# Designing an antibody Fv against a plasmid stabilization system protein

Our target, the plasmid stabilization system protein: MTYRIVWQPNATNAAVRFLRDDPAGLAAVYEAVDTLAKEPRPAQSVAYGPTARRLRVGDYRVLYVIDDDVIHILVTHLGRTP

Our starting Fv, numbered sequentially along each chain: VH: QVQLQESGAELVRPGASVKLSCKASGYTFTDHDMNWVKQRPGQGLEWIGNIDPSDGDTNYNQKFKDKATLTVDKSSNTAYIQLSSPTSEDSAVYYCTRYDKGKAYWGQGTTLTVSA VL: DIQLTQSPALMSASPGEKVTMTCSASSSVNNMYWYQQKPRSSPKPWIYLTSKLASGVPARFSGSGSGTSYSLTISSMEAEDAATYYCQQYSGITVTFGGGTKLELK

Predicted complex (target, then binder):
Amino acid sequence: MTYRIVWQPNATNAAVRFLRDDPAGLAAVYEAVDTLAKEPRPAQSVAYGPTARRLRVGDYRVLYVIDDDVIHILVTHLGRTP
Amino acid sequence: QVQLQESGAELVRPGASVKLSCKASGYTFTDHDMNWVKQRPGQGLEWIGNIDPSDGDTNYNQKFKDKATLTVDKSSNTAYIQLSSPTSEDSAVYYCTRYDKGKAYWGQGTTLTVSA
Amino acid sequence: DIQLTQSPALMSASPGEKVTMTCSASSSVNNMYWYQQKPRSSPKPWIYLTSKLASGVPARFSGSGSGTSYSLTISSMEAEDAATYYCQQYSGITVTFGGGTKLELK
Repeated sequence: MTYRIVWQPNATNAAVRFLRDDPAGLAAVYEAVDTLAKEPRPAQSVAYGPTARRLRVGDYRVLYVIDDDVIHILVTHLGRTP
Repeated sequence: QVQLQESGAELVRPGASVKLSCKASGYTFTDHDMNWVKQRPGQGLEWIGNIDPSDGDTNYNQKFKDKATLTVDKSSNTAYIQLSSPTSEDSAVYYCTRYDKGKAYWGQGTTLTVSA
Repeated sequence: DIQLTQSPALMSASPGEKVTMTCSASSSVNNMYWYQQKPRSSPKPWIYLTSKLASGVPARFSGSGSGTSYSLTISSMEAEDAATYYCQQYSGITVTFGGGTKLELK
């Protein structure tokens, strides 16, 4: 089963900003997020809401929402820890 | 099956620090944030904050930043909330809760009474 | 922090009436979640992902909305629907509840 991944504009904008100073880190983020398509609840993620999870990728945290009925993932936030 | 067992009711005097507990079972403790929610009698629900049990990282409602401290003990699968300098406004039921797959699991609630 | 304002704080409905309550967010959120709470009970999940009913929730309930404006609707009030309903959001780093709408049977 393959989930469709949609990036919310604010998460896309954050990714563009981080890409400027950390292209290798963002490449890892994109790869990890793409893996969610076939493994939506991987071990490096933690549930923080009923349909909401936080994925850890190095210093980055990706927030995303899973809809199992229509097989979608919405990436809602991308942040980096200090 | 998922269970969240909270500590028993507490009666404390103003200013006496108090620590409430929530023991988790039936799931991998480090896979889910633990949330704490306050409800005063006849009042609404207030999210206090959450803690990621895997690394101890916390997020707080701004209202509770100076009141509550969330911690975990991974060896006992237990989450804690410590309330500093309690006042009568801190008298409430305190719930621990975690979420997964469209569900919410709630502890039974701990009643805290702060009386002069 | 995203603030959630529920309206009305208190309402009454007779059996069979259509009930609509609202939840407004201080900034745009992706989805809204709703809980039902009866006295001396913990809140129960009621609506998730804005419009999906939690397990066991009667079909007379529906949810809708987007952006900053969301609602819960009961197409035909029943006595067992008397409860307090809370909205909740998970779109940011912090999690917030609305202040609740208490629905009473008239």

Every structure here, and every gain, loss or tie in binding, is computed rather than measured.

## 1. Heavy Asp31His and Asp33Glu

We begin in CDR-H1, where heavy Asp31His and Asp33Glu leave predicted affinity about unchanged. Both positions keep their backbone hydrogen bonds to target Ala47. Glu33 gives up a salt bridge to target Arg54, but heavy Asp55 forms one, perhaps compensating. The starting sequence remains our working design.

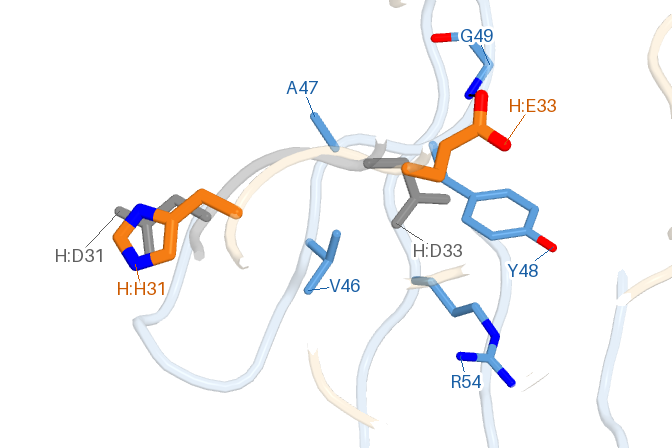
Heavy Asp31His and Asp33Glu near target Ala47, Tyr48 and Arg54, with old side chains gray, new ones orange and target residues blue. The close-ups each come from a single predicted structure, whose polar contacts are dashed; a bond that most other predictions lack is treated as absent in the text.

## 2. Heavy Asp31Ala and Asp52Met

With heavy Asp31Ala and Asp52Met, the Fv is predicted to bind better. Ala31 preserves the backbone bond to target Ala47. In CDR-H2, Met52 trades salt bridges with target Arg54 and Arg56 for packing against Tyr48 and Arg54, while heavy Asn50 gains a hydrogen bond to that tyrosine. We cannot divide the credit, and both mutations enter the working design.

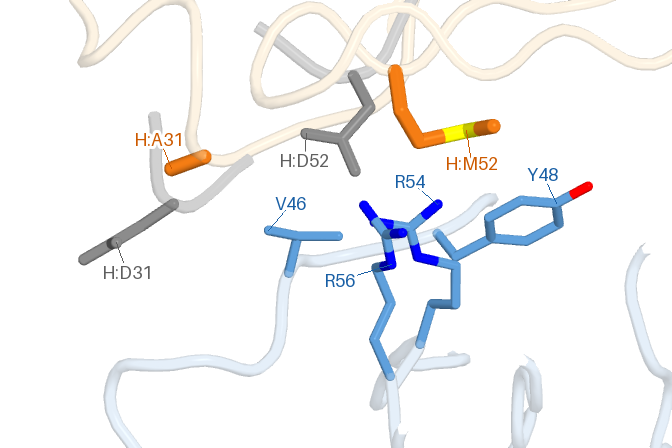
Heavy Asp31Ala and Asp52Met beside target Tyr48, Arg54 and Arg56.

## 3. Heavy Asn50Ser and Asn59His, light Ser91Leu

Heavy Asn50Ser and Asn59His with light Ser91Leu give a large predicted loss. In CDR-H2, His59 still hydrogen-bonds to target Tyr48, but the shorter Ser50 hardly reaches the ring that Asn50 both bonded to and lay against. Light position 91, in CDR-L3, makes no lasting contact either way. Ser50 is a suspect, though untested alone, and we discard all three.

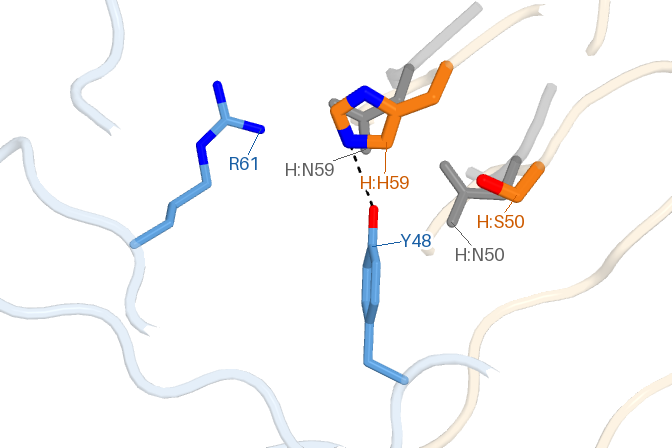
Heavy Asn50Ser and Asn59His around target Tyr48 and Arg61.

## 4. Light Tyr90Phe

Now take light Tyr90Phe, in CDR-L3: the modelled interaction gets stronger. Removing the hydroxyl sacrifices a hydrogen bond to the backbone of target Gly49, yet the ring stays against Tyr48, Gly49 and Pro50 and also reaches Ala52. This spot appears to suit a nonpolar ring. Phe90 joins the working design.

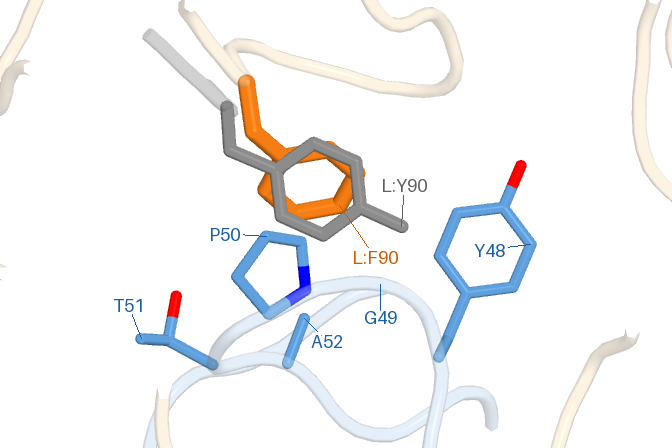
Light Tyr90Phe against the target stretch from Tyr48 to Ala52.

## 5. Heavy Asn50Ser, light Ile93Tyr

Pair heavy Asn50Ser with light Ile93Tyr, and predicted affinity decreases sharply. Ser50 again falls short of target Tyr48. In CDR-L3, Tyr93 lies against target Tyr48, Arg54 and Leu63, but loses isoleucine's backbone bond to Tyr48 and its contact with His77. Either mutation could be responsible, and neither stays.

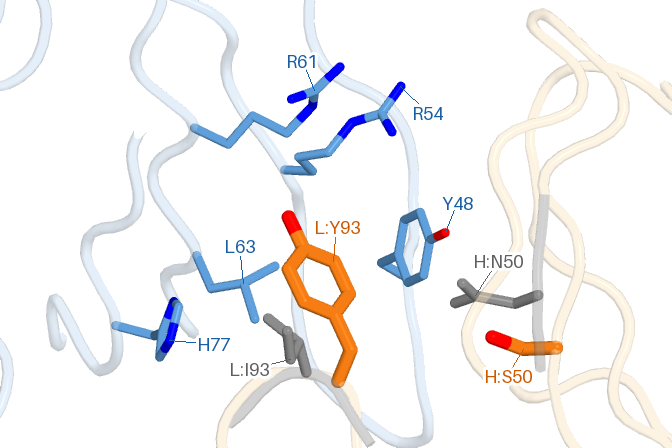
Light Ile93Tyr and heavy Asn50Ser near target Tyr48, Leu63 and His77.

## 6. Heavy Met52Phe and Tyr99Ile

The variant with heavy Met52Phe and Tyr99Ile is predicted to bind much worse. Phe52 adds contact with target Val46, but heavy Asn50 loses its hold on Tyr48, possibly crowded by the rigid ring. In CDR-H3, Ile99 touches only target Pro50, where tyrosine also covered Gly49. We keep Met52 and Tyr99.

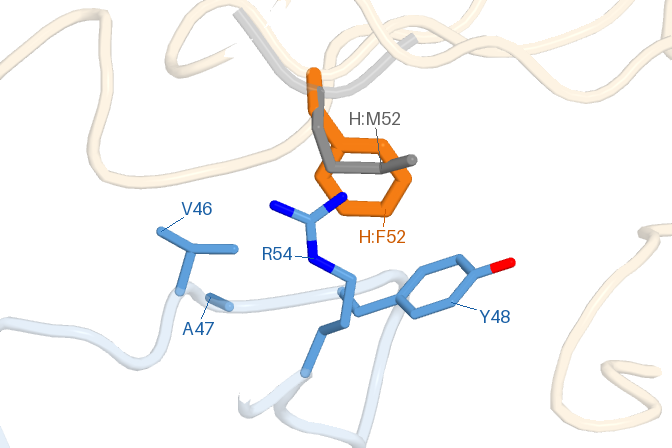
Heavy Met52Phe beside target Val46, Tyr48 and Arg54.

## 7. Heavy Thr30Pro, Asn50Ile and Asp57Ser

Heavy Thr30Pro, Asn50Ile and Asp57Ser bring a steep predicted loss, with no reliable placement on the target. Thr30, in CDR-H1, only grazed target Val46. In CDR-H2, isoleucine cannot supply Asn50's side-chain hydrogen bond to target Tyr48, nor serine Asp57's salt bridges to Arg54 and Arg61. That is a possible explanation only. We drop the variant.

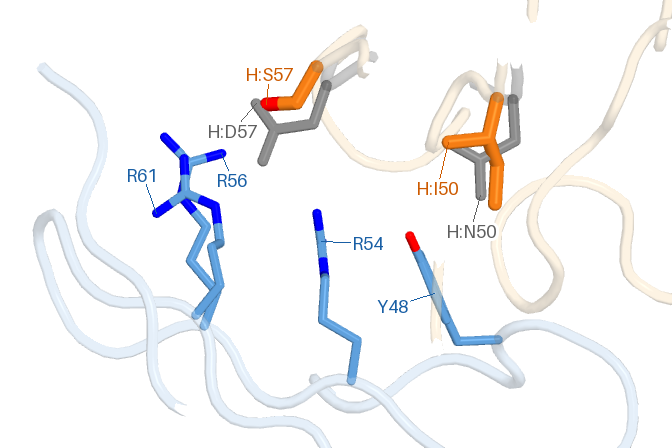
Heavy Asn50Ile and Asp57Ser, overlaid on the earlier pose, near target Tyr48, Arg54 and Arg61.

## 8. Light Tyr33Phe and Gly92Glu

With light Tyr33Phe and Gly92Glu, the modelled interaction gets far weaker, and the pose is too uncertain to interpret. Tyr33, in CDR-L1, rested on target Pro50 and Thr51. Gly92, in CDR-L3, just brushed target Tyr48, Leu63 and His77, where a glutamate might not fit. The working design stands.

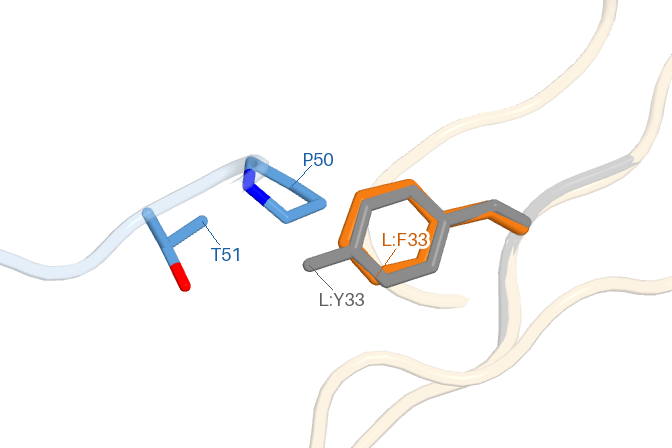
Light Tyr33Phe, overlaid on the earlier pose, beside target Pro50 and Thr51.

## 9. Heavy Asp33Thr

Back in CDR-H1, heavy Asp33Thr is predicted to bind worse. Threonine bonds to the backbone of target Ala47, where aspartate's side chain reached Gly49. Light Phe90 and Ile93 also lose some packing, but these shifts offer no clear explanation. We set this variant aside.

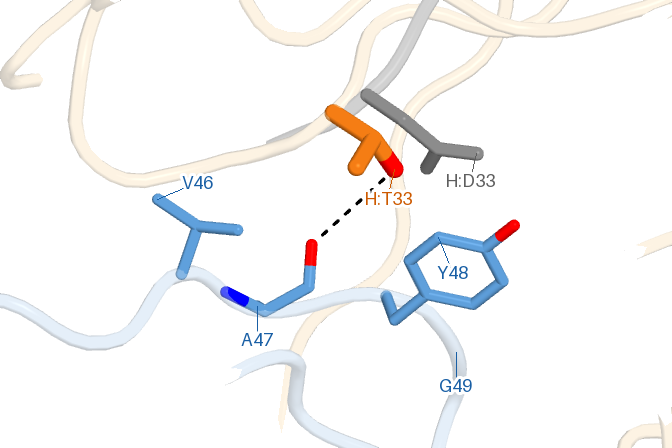
Heavy Asp33Thr along target Val46 to Gly49.

## 10. Heavy Asp33Tyr, light Ile93Leu

Combining heavy Asp33Tyr with light Ile93Leu produces a large predicted loss. Leu93 retains isoleucine's contacts. Tyr33 spreads over target Val46, Tyr48 and Arg54, but heavy positions 31 and 33 both lose their backbone bonds to Ala47. The bulky ring may be prying the backbones apart. Neither mutation carries forward.

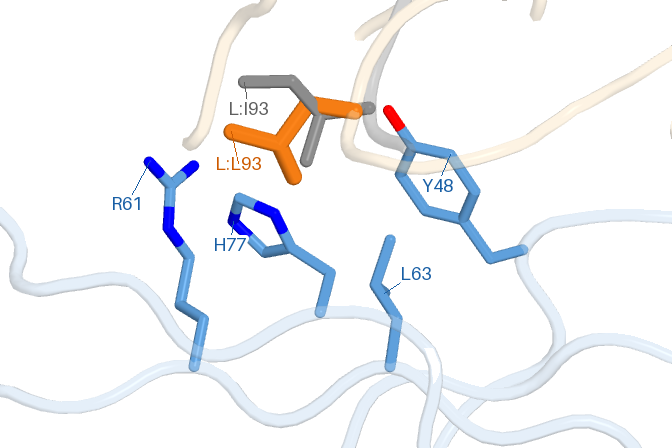
Light Ile93Leu among target Tyr48, Leu63 and His77.

## 11. Heavy Asp55Phe

Heavy Asp55Phe, alone in CDR-H2, makes predicted affinity decrease steeply. Salt bridges to target Arg54 and Arg56 give way to a ring resting on Arg56, and heavy Asp57 loses its bridge to Arg61. This arginine cluster seems to need the negative charge, so Asp55 stays.

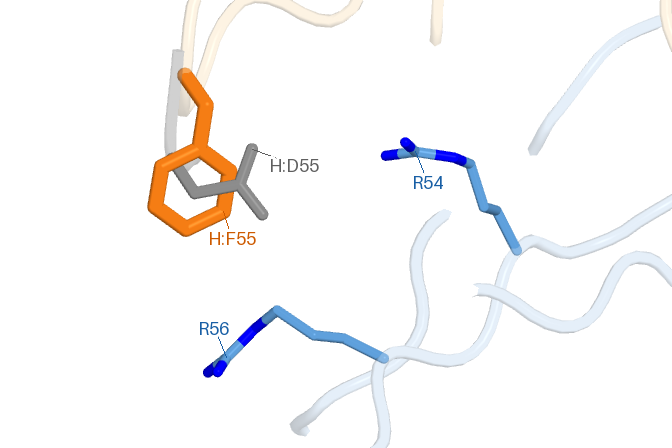
Heavy Asp55Phe facing target Arg54 and Arg56.

## 12. Heavy Asp33Gly

What about heavy Asp33Gly? Predicted affinity increases. Glycine gives up contact with target Tyr48 and Gly49 but keeps the backbone bond to Ala47, and the light chain gains contacts with target Leu74 and Asp67. Perhaps shedding a carboxylate that no longer had a salt bridge helps, though threonine's result shows that this is not sufficient. Gly33 enters the working design.

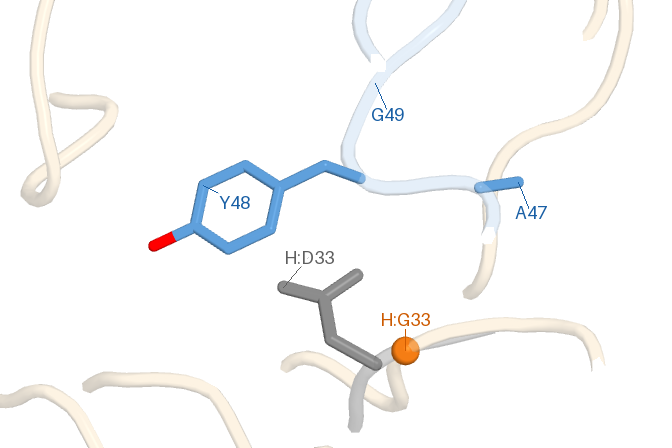
Heavy Asp33Gly next to target Ala47, Tyr48 and Gly49.

## 13. Light Ser91Asn

For light Ser91Asn, in CDR-L3, we see a large predicted loss. Serine merely grazed target Thr76, and asparagine finds no stable partner. The contacts do not explain so large an effect; the loop's own shape may matter. We retain Ser91.

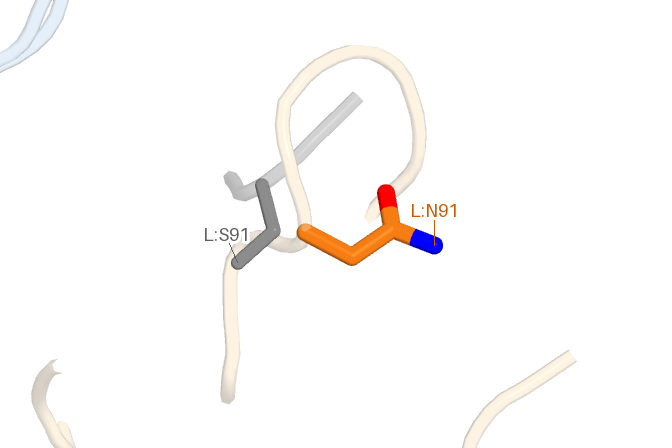
Light Ser91Asn, with no target residue close enough to draw.

## 14. Heavy Gly33Thr, Met52Asp and Gly102Ala

Together, heavy Gly33Thr, Met52Asp and Gly102Ala give a predicted gain. Thr33 keeps its backbone bond to target Ala47, adds a side-chain bond there and nestles against Val46 and Tyr48. Asp52 exchanges methionine's packing for renewed salt bridges to target Arg54 and Arg56. In CDR-H3, Ala102 loses glycine's backbone bond to target Pro50.

Recall that threonine alone fared worse than aspartate, so its value may depend on its neighbours. We cannot credit any one mutation, and all three join the working design.

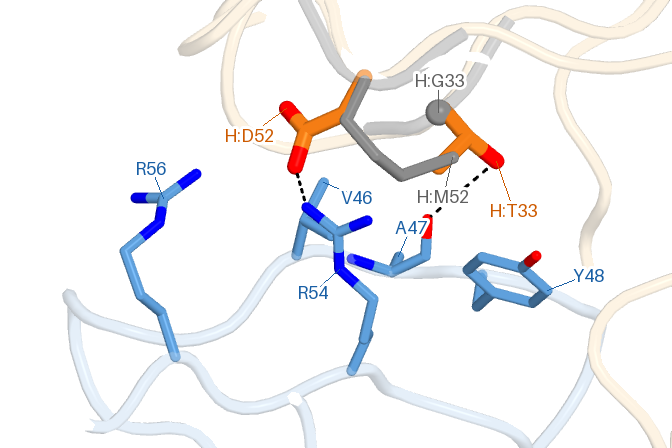
Heavy Gly33Thr and Met52Asp near target Val46, Ala47, Tyr48, Arg54 and Arg56.

## 15. Heavy Asp100Pro

Heavy Asp100Pro, in CDR-H3, is predicted to bind far worse. Old and new residues both just skim target Pro50, so direct contact tells us little. Proline restricts the backbone and may distort the loop, and light Tyr33 does lose its packing against target Thr51. Asp100 remains.

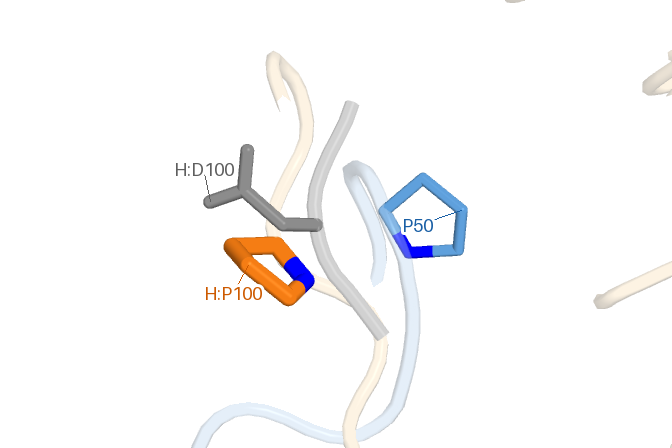
Heavy Asp100Pro near target Pro50.

## 16. Heavy Tyr99Leu, light Leu49Phe

With heavy Tyr99Leu and light Leu49Phe, the modelled interaction gets much weaker. In CDR-L2, Phe49 extends leucine's contacts with target Thr51 and Asp67 to Val65 and Ile66. Leu99, however, scarcely meets target Gly49 and Pro50. Both replacements of Tyr99 cover this loop less well, though neither was tried alone. We reject the pair.

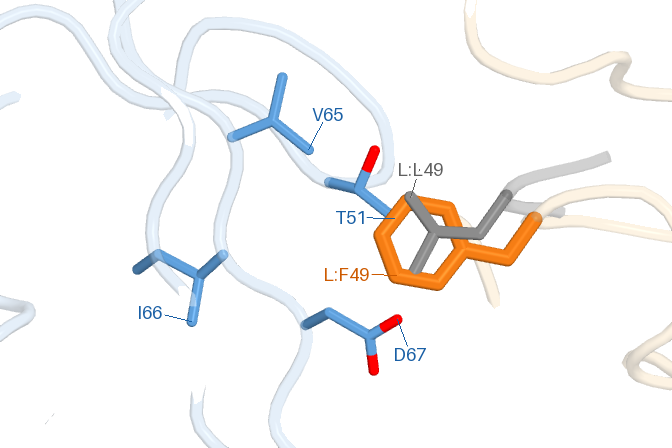
Light Leu49Phe beside target Thr51, Val65, Ile66 and Asp67.

## What this target wants

Our best design is variant 14: VH: QVQLQESGAELVRPGASVKLSCKASGYTFTAHTMNWVKQRPGQGLEWIGNIDPSDGDTNYNQKFKDKATLTVDKSSNTAYIQLSSPTSEDSAVYYCTRYDKAKAYWGQGTTLTVSA VL: DIQLTQSPALMSASPGEKVTMTCSASSSVNNMYWYQQKPRSSPKPWIYLTSKLASGVPARFSGSGSGTSYSLTISSMEAEDAATYYCQQFSGITVTFGGGTKLELK

It differs from the start by heavy Asp31Ala, Asp33Thr and Gly102Ala and light Tyr90Phe, and is predicted to bind far better, with a confidently modelled interface.

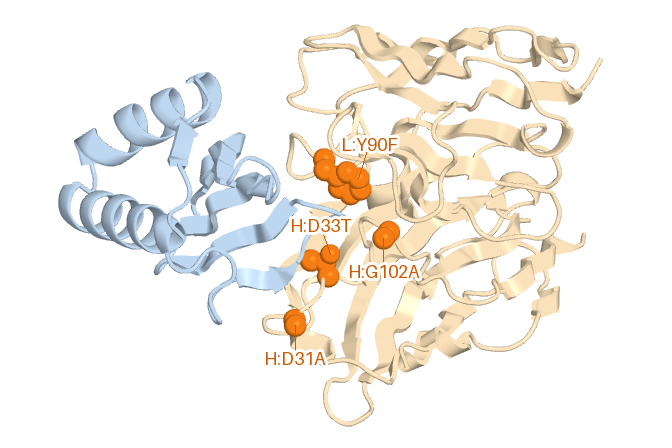
The final complex, with the target pale blue, the binder pale orange and side chains that differ from the start as orange spheres.

The predictions favor backbone pairing between heavy positions 31 and 33 and target Ala47, with glycine at 33, or threonine alongside heavy Asp52 and Ala102. They favor polar heavy Asn50 against target Tyr48, and aromatic rings at heavy 99 and light 90 over target Gly49 and Pro50, with phenylalanine preferred at light 90.

Facing target Arg54, Arg56 and Arg61, they favor an acidic CDR-H2, most clearly Asp55, while heavy 52 can take aspartate or methionine depending on context. Light Tyr33, Leu49, Lys52 and Ile93 complete the modelled interface, with Lys52 pairing with target Asp67 and Asp69.

The predictions argue against removing heavy Asp55's charge, putting proline at heavy 100 or enlarging light Ser91, and, less certainly, against bulky rings at heavy 33 and 52. Even residues that hardly touch the target can matter greatly to predicted affinity.